Designing a minibinder for a Bacillaceae ferredoxin subunit

A loop methionine, with phenylalanines nearby, marks the site on this target, the nitrite reductase/ring-hydroxylating ferredoxin subunit from Bacillaceae. The binder is a helical protein of 94 residues. All structures here are computed, and each effect on binding is judged from those models without measurement.

Target sequence: MAFCIGELSHIPAGKALITEINGTSIGIFFEDGEVYAVRNVCPHKLAPICEGAVCGTMLPSKPSQFEFGLEGKVLRCPWHGWEFSLETGEALFGISNRKVKTYPVEVKDGMIYVEMG

Starting binder: GFERNRALLFKLLKRLASLPGPLITEEQLRAVYEEVAAEFGEAVVLPHIEALMSHLNKGELSFSRAAYVLTKTAKERGFDLEDFEEIEKFIEEQ

The predicted pose of the binder on its target:
Amino acid sequence: MAFCIGELSHIPAGKALITEINGTSIGIFFEDGEVYAVRNVCPHKLAPICEGAVCGTMLPSKPSQFEFGLEGKVLRCPWHGWEFSLETGEALFGISNRKVKTYPVEVKDGMIYVEMG
Amino acid sequence: GFERNRALLFKLLKRLASLPGPLITEEQLRAVYEEVAAEFGEAVVLPHIEALMSHLNKGELSFSRAAYVLTKTAKERGFDLEDFEEIEKFIEEQ
């Protein structure tokens, strides 16, 4: 069932627009032309993860080297700094097989629609 | 040996996973170093802490990034972490 959340232009830069859909807290992100809908619960300790930072993170690299990337594609939990993909909800670096819940989302005529079960 | 290196890695992960806040501070990292070094000896712990501190000096250090740095450092020192399921389970319990 698709729910109209509001205007794309209302999503704060670098932050979630946090809303409630049927009693579920959802964060809507707009990063680099892509929109994401994320349940506002971290699988680690149930933190409000959508209040965390949107950032990049380290990339796989050769020994003794560190490369940074994925800017705008990583959500970092505000309580304990676990990092998750905004795109897939997966925890980075394989630190957990639990995921942040994501929802299909689209934009039509500048309005945001989230698909929930 | 292998079991001691595994025990060291899990100890570091446990201590870092329990730290409050989205980012690990220099003060927190020094405290973790002192605690773990008292148990395992400075020589075996120092390479891990130096790697974490080096990253912290270049930018922000989250738990996820610290876990990556620790596993990468352990591998560079000959401890292969191919069994990430065991580490995943351990971290999820923290």
């Amino acid at each position: 069932m698709a729910f109209c959340i509001g205007e794309l232009s209302h999503i704060p830069a670098g932050k979630a627009l946090i809303t409630e859909i049927n009693g579920t807290s959802i964060g809507i992100f707009f990063e680099d032309g892509e929109v994401y809908a994320v349940r506002n619960v971290c699988p680690h300790k149930l933190a409000p993860i959508c209040e965390g930072a949107v950032c990049g993170t380290m990339l796989p690299s050769k020994p003794s080297q560190f490369e940074f990337g994925l800017e705008g594609k990583v959500l970092r939990c505000p309580w304990h700094g676990w990092e998750f993909s905004l795109e897939t909800g997966e925890a980075l670096f394989g630190i957990s097989n639990r995921k942040v819940k994501t929802y299909p989302v689209e934009v039509k005529d500048g309005m945001i629609y989230v698909e929930m079960g | 040996g292998f079991e001691r290196n595994r025990a060291l890695l899990f100890k570091l992960l446990k201590r870092l996973a329990s730290l409050p806040g989205p980012l690990i501070t220099e003060e927190q990292l020094r405290a973790v170093y002192e605690e773990v070094a008292a148990e395992f000896g400075e020589a075996v712990v120092l390479p891990h802490i130096e790697a974490l501190m080096s990253h912290l000096n270049k930018g922000e250090l989250s738990f996820s990034r610290a876990a990556y740095v620790l596993t990468k450092t352990a591998k560079e020192r000959g401890f292969d972490l191919e069994d990430f399921e065991e580490i995943e389970k351990f971290i999820e319990e923290q």

Substitutions are always in the binder. Each design is made from and compared with the template, the best design so far.

1. What do Phe63Leu, Arg65Lys and Ala67Lys do? In helix 4, Phe63 packs on target Trp82 and Ile95, Arg65 hydrogen-bonds to target Gly56 and Thr57 and pairs with Glu83, and Ala67 grazes target Ile95. Prediction: The modelled interface deteriorates. With no reliable pose, the cause cannot be traced.

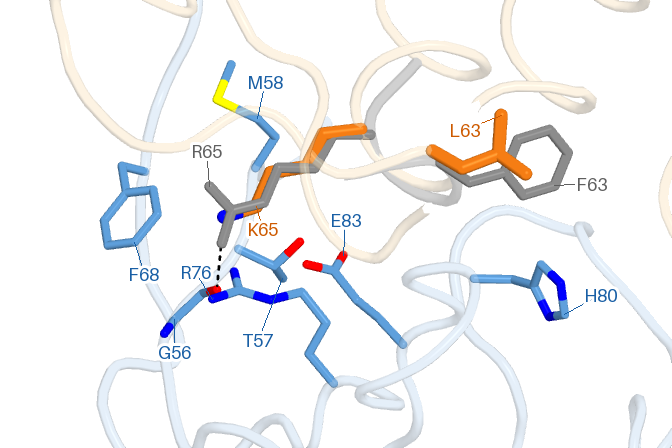
Arg65Lys and Phe63Leu near target Thr57, Met58 and Glu83, with old side chains gray, new ones orange and target residues blue. Throughout, dashed lines are the polar contacts of just the one model drawn; the description keeps to bonds found in a majority of the models.

2. How do Ser64Lys, Lys72Arg and Glu76Gln fare? Ser64 hydrogen-bonds to the backbone of target Glu83, while Lys72 and Glu76, further along helix 4, bond to the target loop around Pro63. Prediction: Predicted affinity is far lower, and the binder cannot be placed confidently. Lysine may be too long for position 64, though any of the three could be responsible.

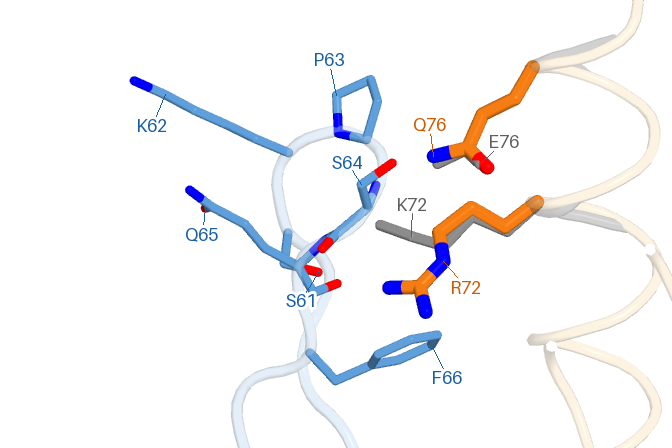
Lys72Arg and Glu76Gln, laid onto the earlier pose, beside target Ser61 to Phe66.

3. What about Pro22Ala, Tyr68Trp and Ile91Leu? The binder's loop residue Pro22 rests on target Pro78, Tyr68 on target Met58 and Phe93, and Ile91 on target Trp82 and Ile95. Prediction: The set is predicted to destabilize the complex. No dependable pose emerges to show which reshaped contact matters.

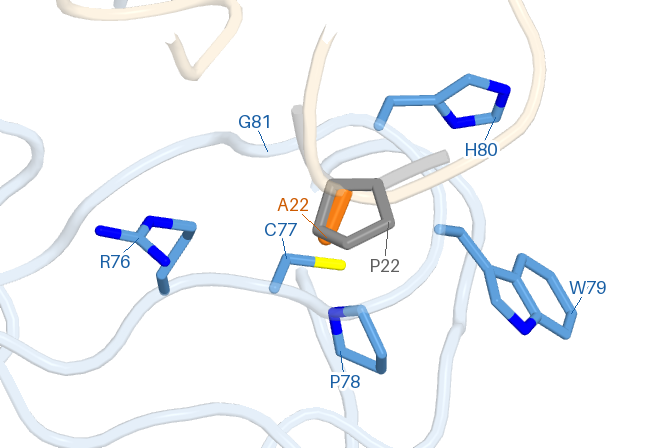
Pro22Ala near target Arg76, Pro78 and Trp79.

4. What follows from Glu76Ala and Glu88Tyr? Glu76 touches target Pro63 and bonds to the backbone of target Ser64; Glu88, in helix 5, lies along target Gly94 to Asn97. Prediction: Predicted affinity increases, and this becomes the template. Ala76 only brushes Pro63, while Tyr88 packs on Gly94 and Ile95 and bonds to the Gly94 backbone. An uncharged residue may suit that loop better, although the substitutions are not separated.

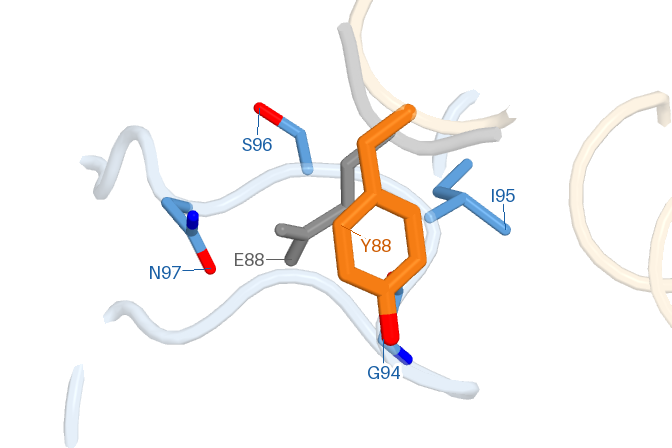
Glu88Tyr against target Gly94 to Asn97.

5. How does the template respond to His55Met and Phe84Arg? His55, in helix 3, packs on target Met58 and Phe66; Phe84, in helix 5, has no steady target contact. Prediction: The modelled interface improves, and both are kept. Met55 keeps those partners and adds target Phe68, while Arg84 just skims target Phe93 and Gly94. A flexible, nonpolar chain plausibly fits this hydrophobic patch better than histidine.

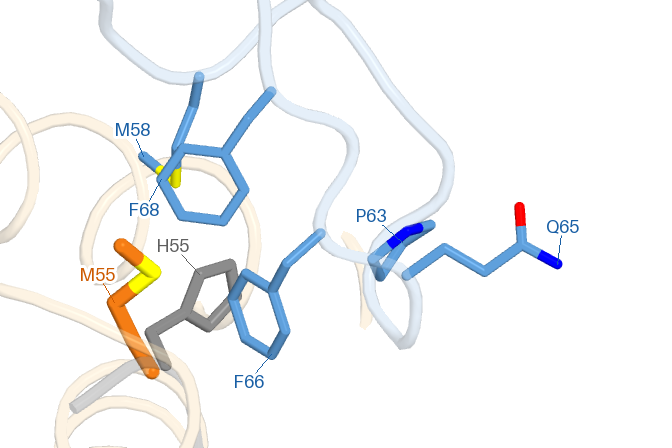
His55Met beside target Met58, Phe66 and Phe68.

6. What happens with Ala17Val and Pro22Ile? Ala17, in helix 1, lightly touches target His80, and Pro22 sits on target Pro78. Prediction: Predicted affinity decreases sharply, with no trustworthy pose. Losing proline's rigid ring may unsettle the binder loop, but valine's contribution is unknown.

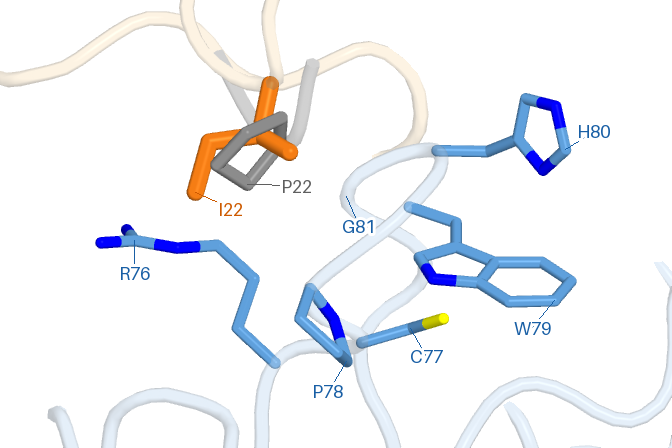
Pro22Ile near target Pro78 and His80.

7. Where do Leu8Met, Ala76Glu and Asp83Asn lead? Ala76 packs on target Pro63, while Leu8 and Asp83 make no lasting contact with the target. Prediction: Predicted affinity is higher, and all three enter the template. Glu76 regains its bond to the target Ser64 backbone, and binder Val69 and Lys72 now touch target Phe66. Met8 and Asn83 still lack steady contacts. The restored bond may help, though design 4 advanced while losing it.

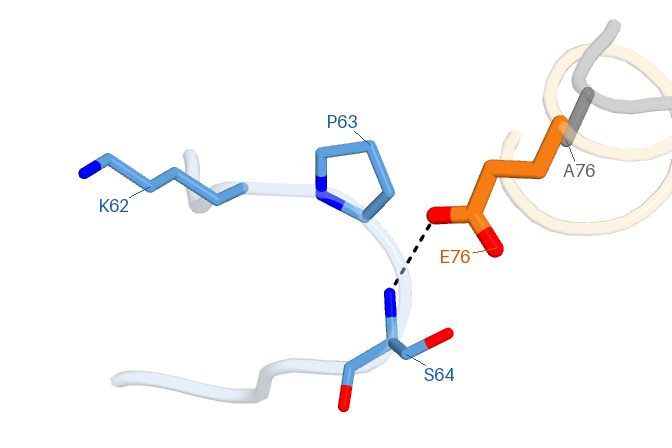
Ala76Glu beside target Lys62, Pro63 and Ser64.

8. What is the effect of Ser62Thr and Glu93Thr? Ser62, just before helix 4, packs on target Gly81 and Glu83 and hydrogen-bonds to the latter; Glu93 has no steady partner. Prediction: The modelled interface deteriorates markedly. Thr62 keeps the packing but loses the bond, binder Ser64 loses its backbone pairing with Gly81, and Thr93 grazes target Lys45. The extra methyl at position 62 may disturb a close fit against the target strand.

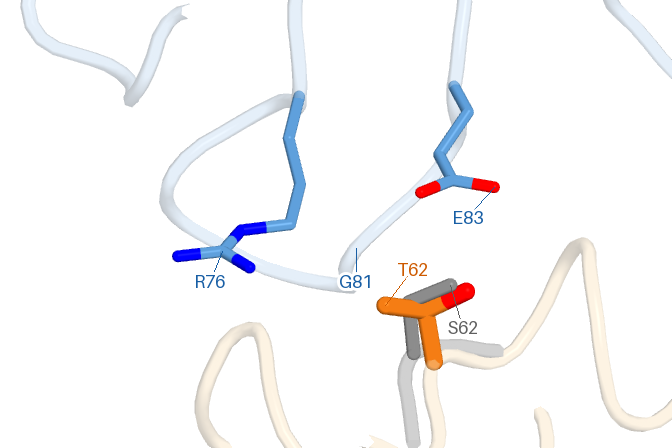
Ser62Thr beside target Arg76, Gly81 and Glu83.

9. What comes of Leu23Thr and Arg65Met? Leu23 packs on target Arg76. Arg65 bonds to target Gly56 and Thr57 and forms a salt bridge with target Glu83, but also lies near the like charge of that Arg76. Prediction: Predicted affinity is essentially unchanged, so the template stays. Thr23 still touches Arg76, and Met65 packs only on target Met58. The arginine's polar bonds seem dispensable, perhaps because repulsion offsets them.

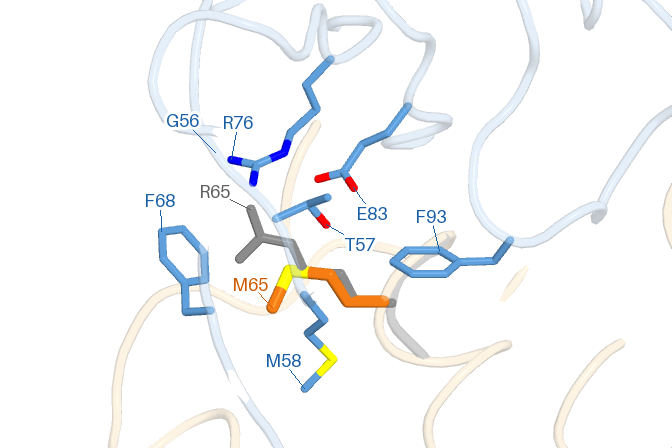
Arg65Met among target Thr57, Met58, Arg76 and Glu83.

10. What do Tyr68Trp and Glu92Gln bring? Tyr68 packs on target Met58 and Phe93; Glu92, in helix 5, bonds to target Ser96 and pairs with Arg98. Prediction: Predicted affinity is lower. Trp68 finds no new partners, and Gln92 trades those polar links for a hydrogen bond to target Asn97. The lost salt bridge is one possible cause and the larger ring another.

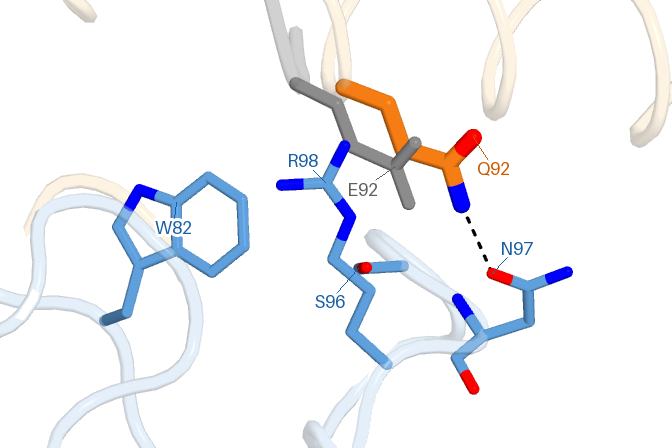
Glu92Gln near target Ser96, Asn97 and Arg98.

11. How do Met55Tyr and Ile91Val compare with the template? Met55 touches target Met58, Phe66 and Phe68, and Ile91 touches target Trp82 and Ile95. Prediction: These substitutions are predicted to destabilize the complex. Tyr55 misses Phe68, and the shorter Val91 has no steady contact. Poorer hydrophobic packing at either place could explain the decline.

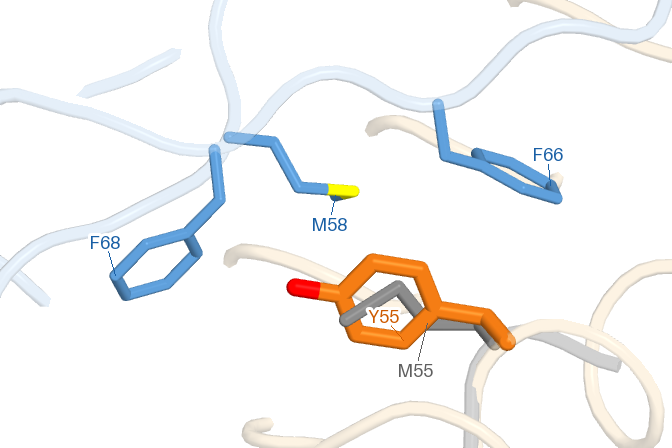
Met55Tyr against target Met58, Phe66 and Phe68.

12. What results from Ser62Ile and Ala67Pro? Ser62 bonds to target Glu83, and Ala67, within helix 4, grazes target Ile95. Prediction: Predicted affinity decreases greatly, and the pose is uncertain. Isoleucine lacks serine's hydroxyl and proline tends to break helices, so either could be at fault.

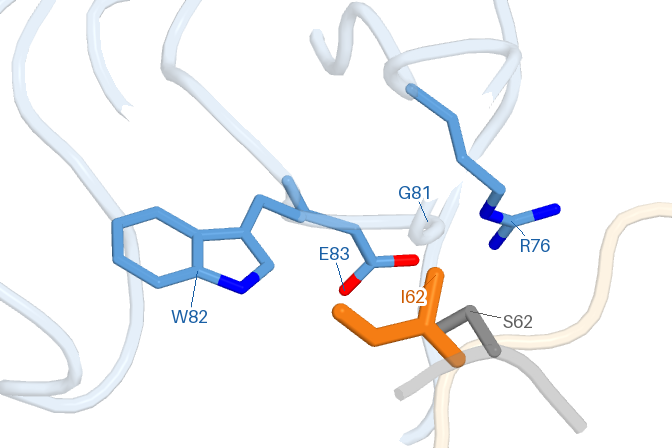
Ser62Ile beside target Gly81 and Glu83.

13. And Glu60Trp with Ser64Gln? The loop residue Glu60 forms a salt bridge with target Arg76. Ser64 bonds to the backbone of target Gly81 and Glu83 and packs on Phe93. Prediction: The modelled interface deteriorates severely, leaving no credible placement. Tryptophan removes the charge pairing, and glutamine may crowd the strand.

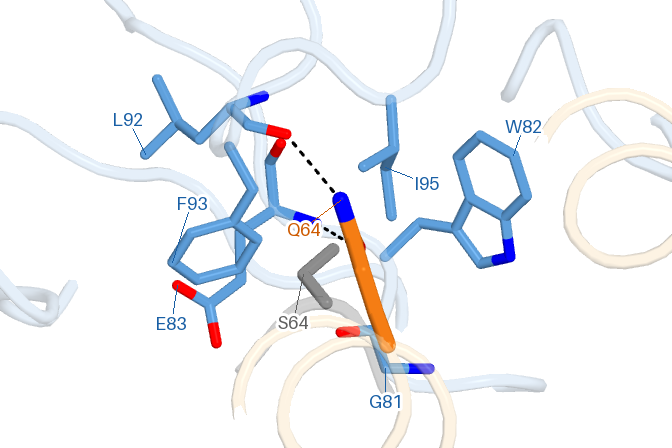
Ser64Gln near target Gly81, Glu83 and Phe93.

14. What changes with Pro22Phe and Met55Val? Pro22 packs on target Arg76 and Pro78, and Met55 on target Met58, Phe66 and Phe68. Prediction: Predicted affinity is much lower. Phe22 also reaches target His80 and Gly81, but binder Gly21 loses its backbone bond to target Trp79, and Val55 falls short of Phe68. The added contacts apparently cannot make up for those lost.

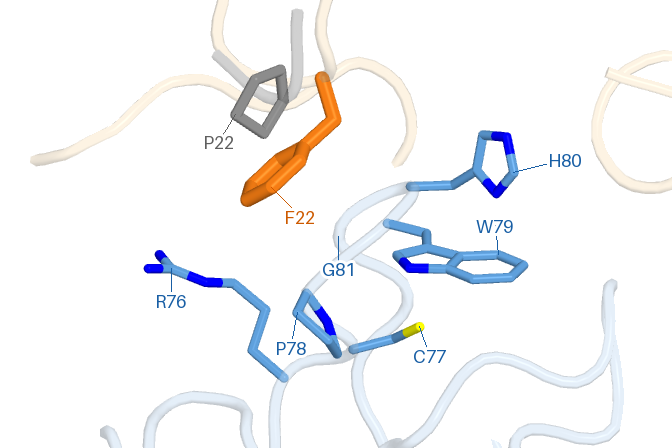
Pro22Phe near target Arg76, Pro78, His80 and Gly81, with the old binder laid onto the new pose.

15. How do Leu19Glu, Ser64Ala and Glu76Asp perform? Leu19 brushes target Trp79 and His80, Ser64 bonds to the target strand at Gly81 and Glu83, and Glu76 meets target Pro63 and Ser64. Prediction: Together they are predicted to destabilize the complex strongly. Asp76 keeps its contacts, Glu19 has no steady ones, and binder Gly21 loses its bond to Trp79. Ala64 still packs but makes neither hydrogen bond, suggesting that smallness alone is insufficient there.

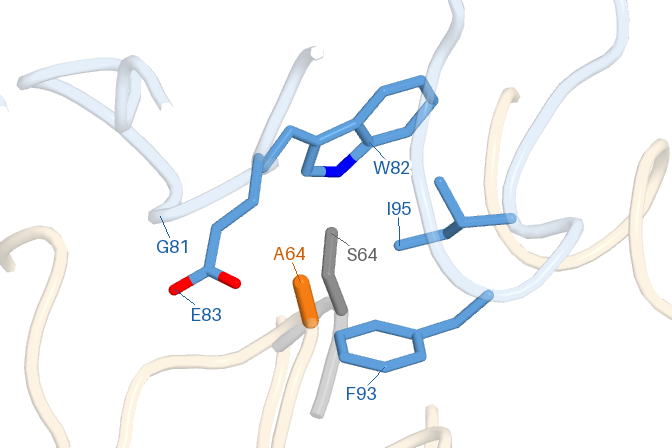
Ser64Ala beside target Gly81, Glu83 and Phe93.

16. What about Leu19Ile, Pro22Asp and Ser62Asp? In the binder's loops, Leu19 skims target Trp79 and His80, Pro22 rests on target Arg76 and Pro78, and Ser62 bonds to target Glu83. Prediction: Predicted affinity decreases steeply, and no pose is convincing. Asp62 would probably repel Glu83, though the other substitutions may contribute.

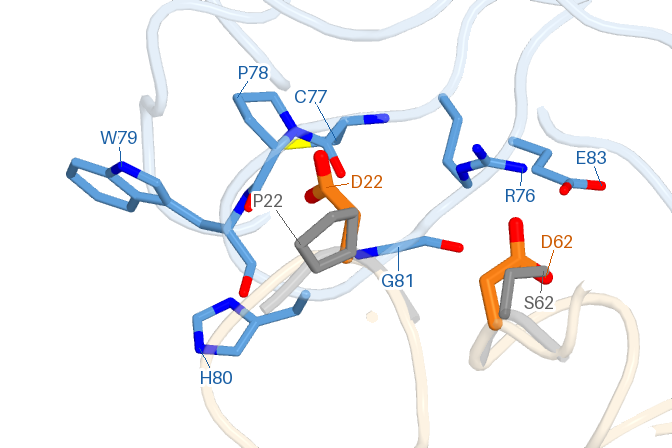
Ser62Asp and Pro22Asp, laid onto the earlier pose, near target Arg76, Pro78 and Glu83.

17. What do Arg65Ile and Tyr88Gln do? Arg65 bonds to target Gly56, Thr57 and Glu83, close to target Arg76; Tyr88 packs on target Gly94, Ile95 and Asn97. Prediction: The modelled interface improves, giving a new template. Ile65 packs on target Met58 and Phe93, the latter a contact that Met65 lacked. Gln88 hydrogen-bonds to Asn97 and the Gly94 backbone. Both the hydrophobic fit and the amide's bonds may contribute.

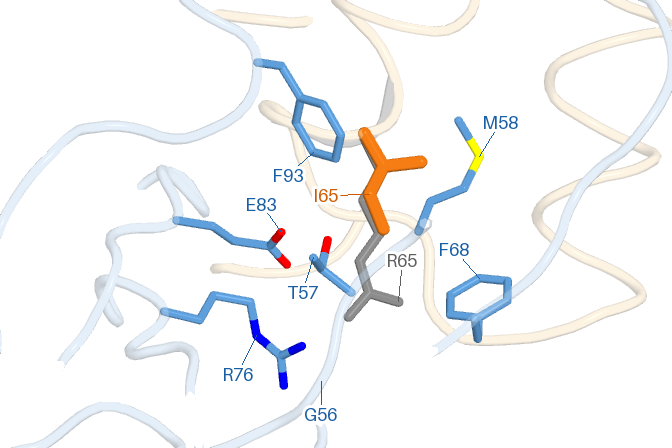
Arg65Ile among target Met58, Arg76, Glu83 and Phe93.

Design 17 is the best overall, with a confidently modelled interface and far higher predicted affinity than the start. It carries Leu8Met, His55Met, Arg65Ile, Asp83Asn, Phe84Arg and Glu88Gln.

Final binder: GFERNRAMLFKLLKRLASLPGPLITEEQLRAVYEEVAAEFGEAVVLPHIEALMSMLNKGELSFSIAAYVLTKTAKERGFDLENREEIQKFIEEQ

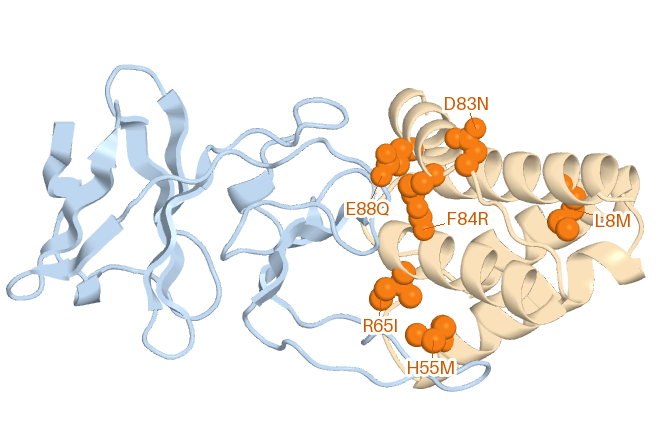
The final complex, with the target pale blue, the binder pale orange and side chains that differ from the start as orange spheres.

What does this target want from a binder? Every design changes several residues, so preferences at single positions are inferences. The predictions favor hydrophobic cover for target Met58, Phe66, Phe68 and Phe93, supplied by binder Met55, Ile65 and Tyr68, along with Phe63 and Ile91 at the patch formed by target Trp82 and Ile95. Against the target strand from Gly81 to Glu83, they favor small hydroxyl side chains at binder positions 62 and 64. Binder Pro22 is favored beside the backbone bond from Gly21 to target Trp79. Around the edges, the best models have binder Glu60 and Glu92 facing target Arg76 and Arg98, and a neutral hydrogen-bonding residue at position 88.

The predictions argue against replacing binder Ser62, Ser64 or Pro22, shortening Ile91, or putting a side chain at position 55 that cannot reach target Phe68.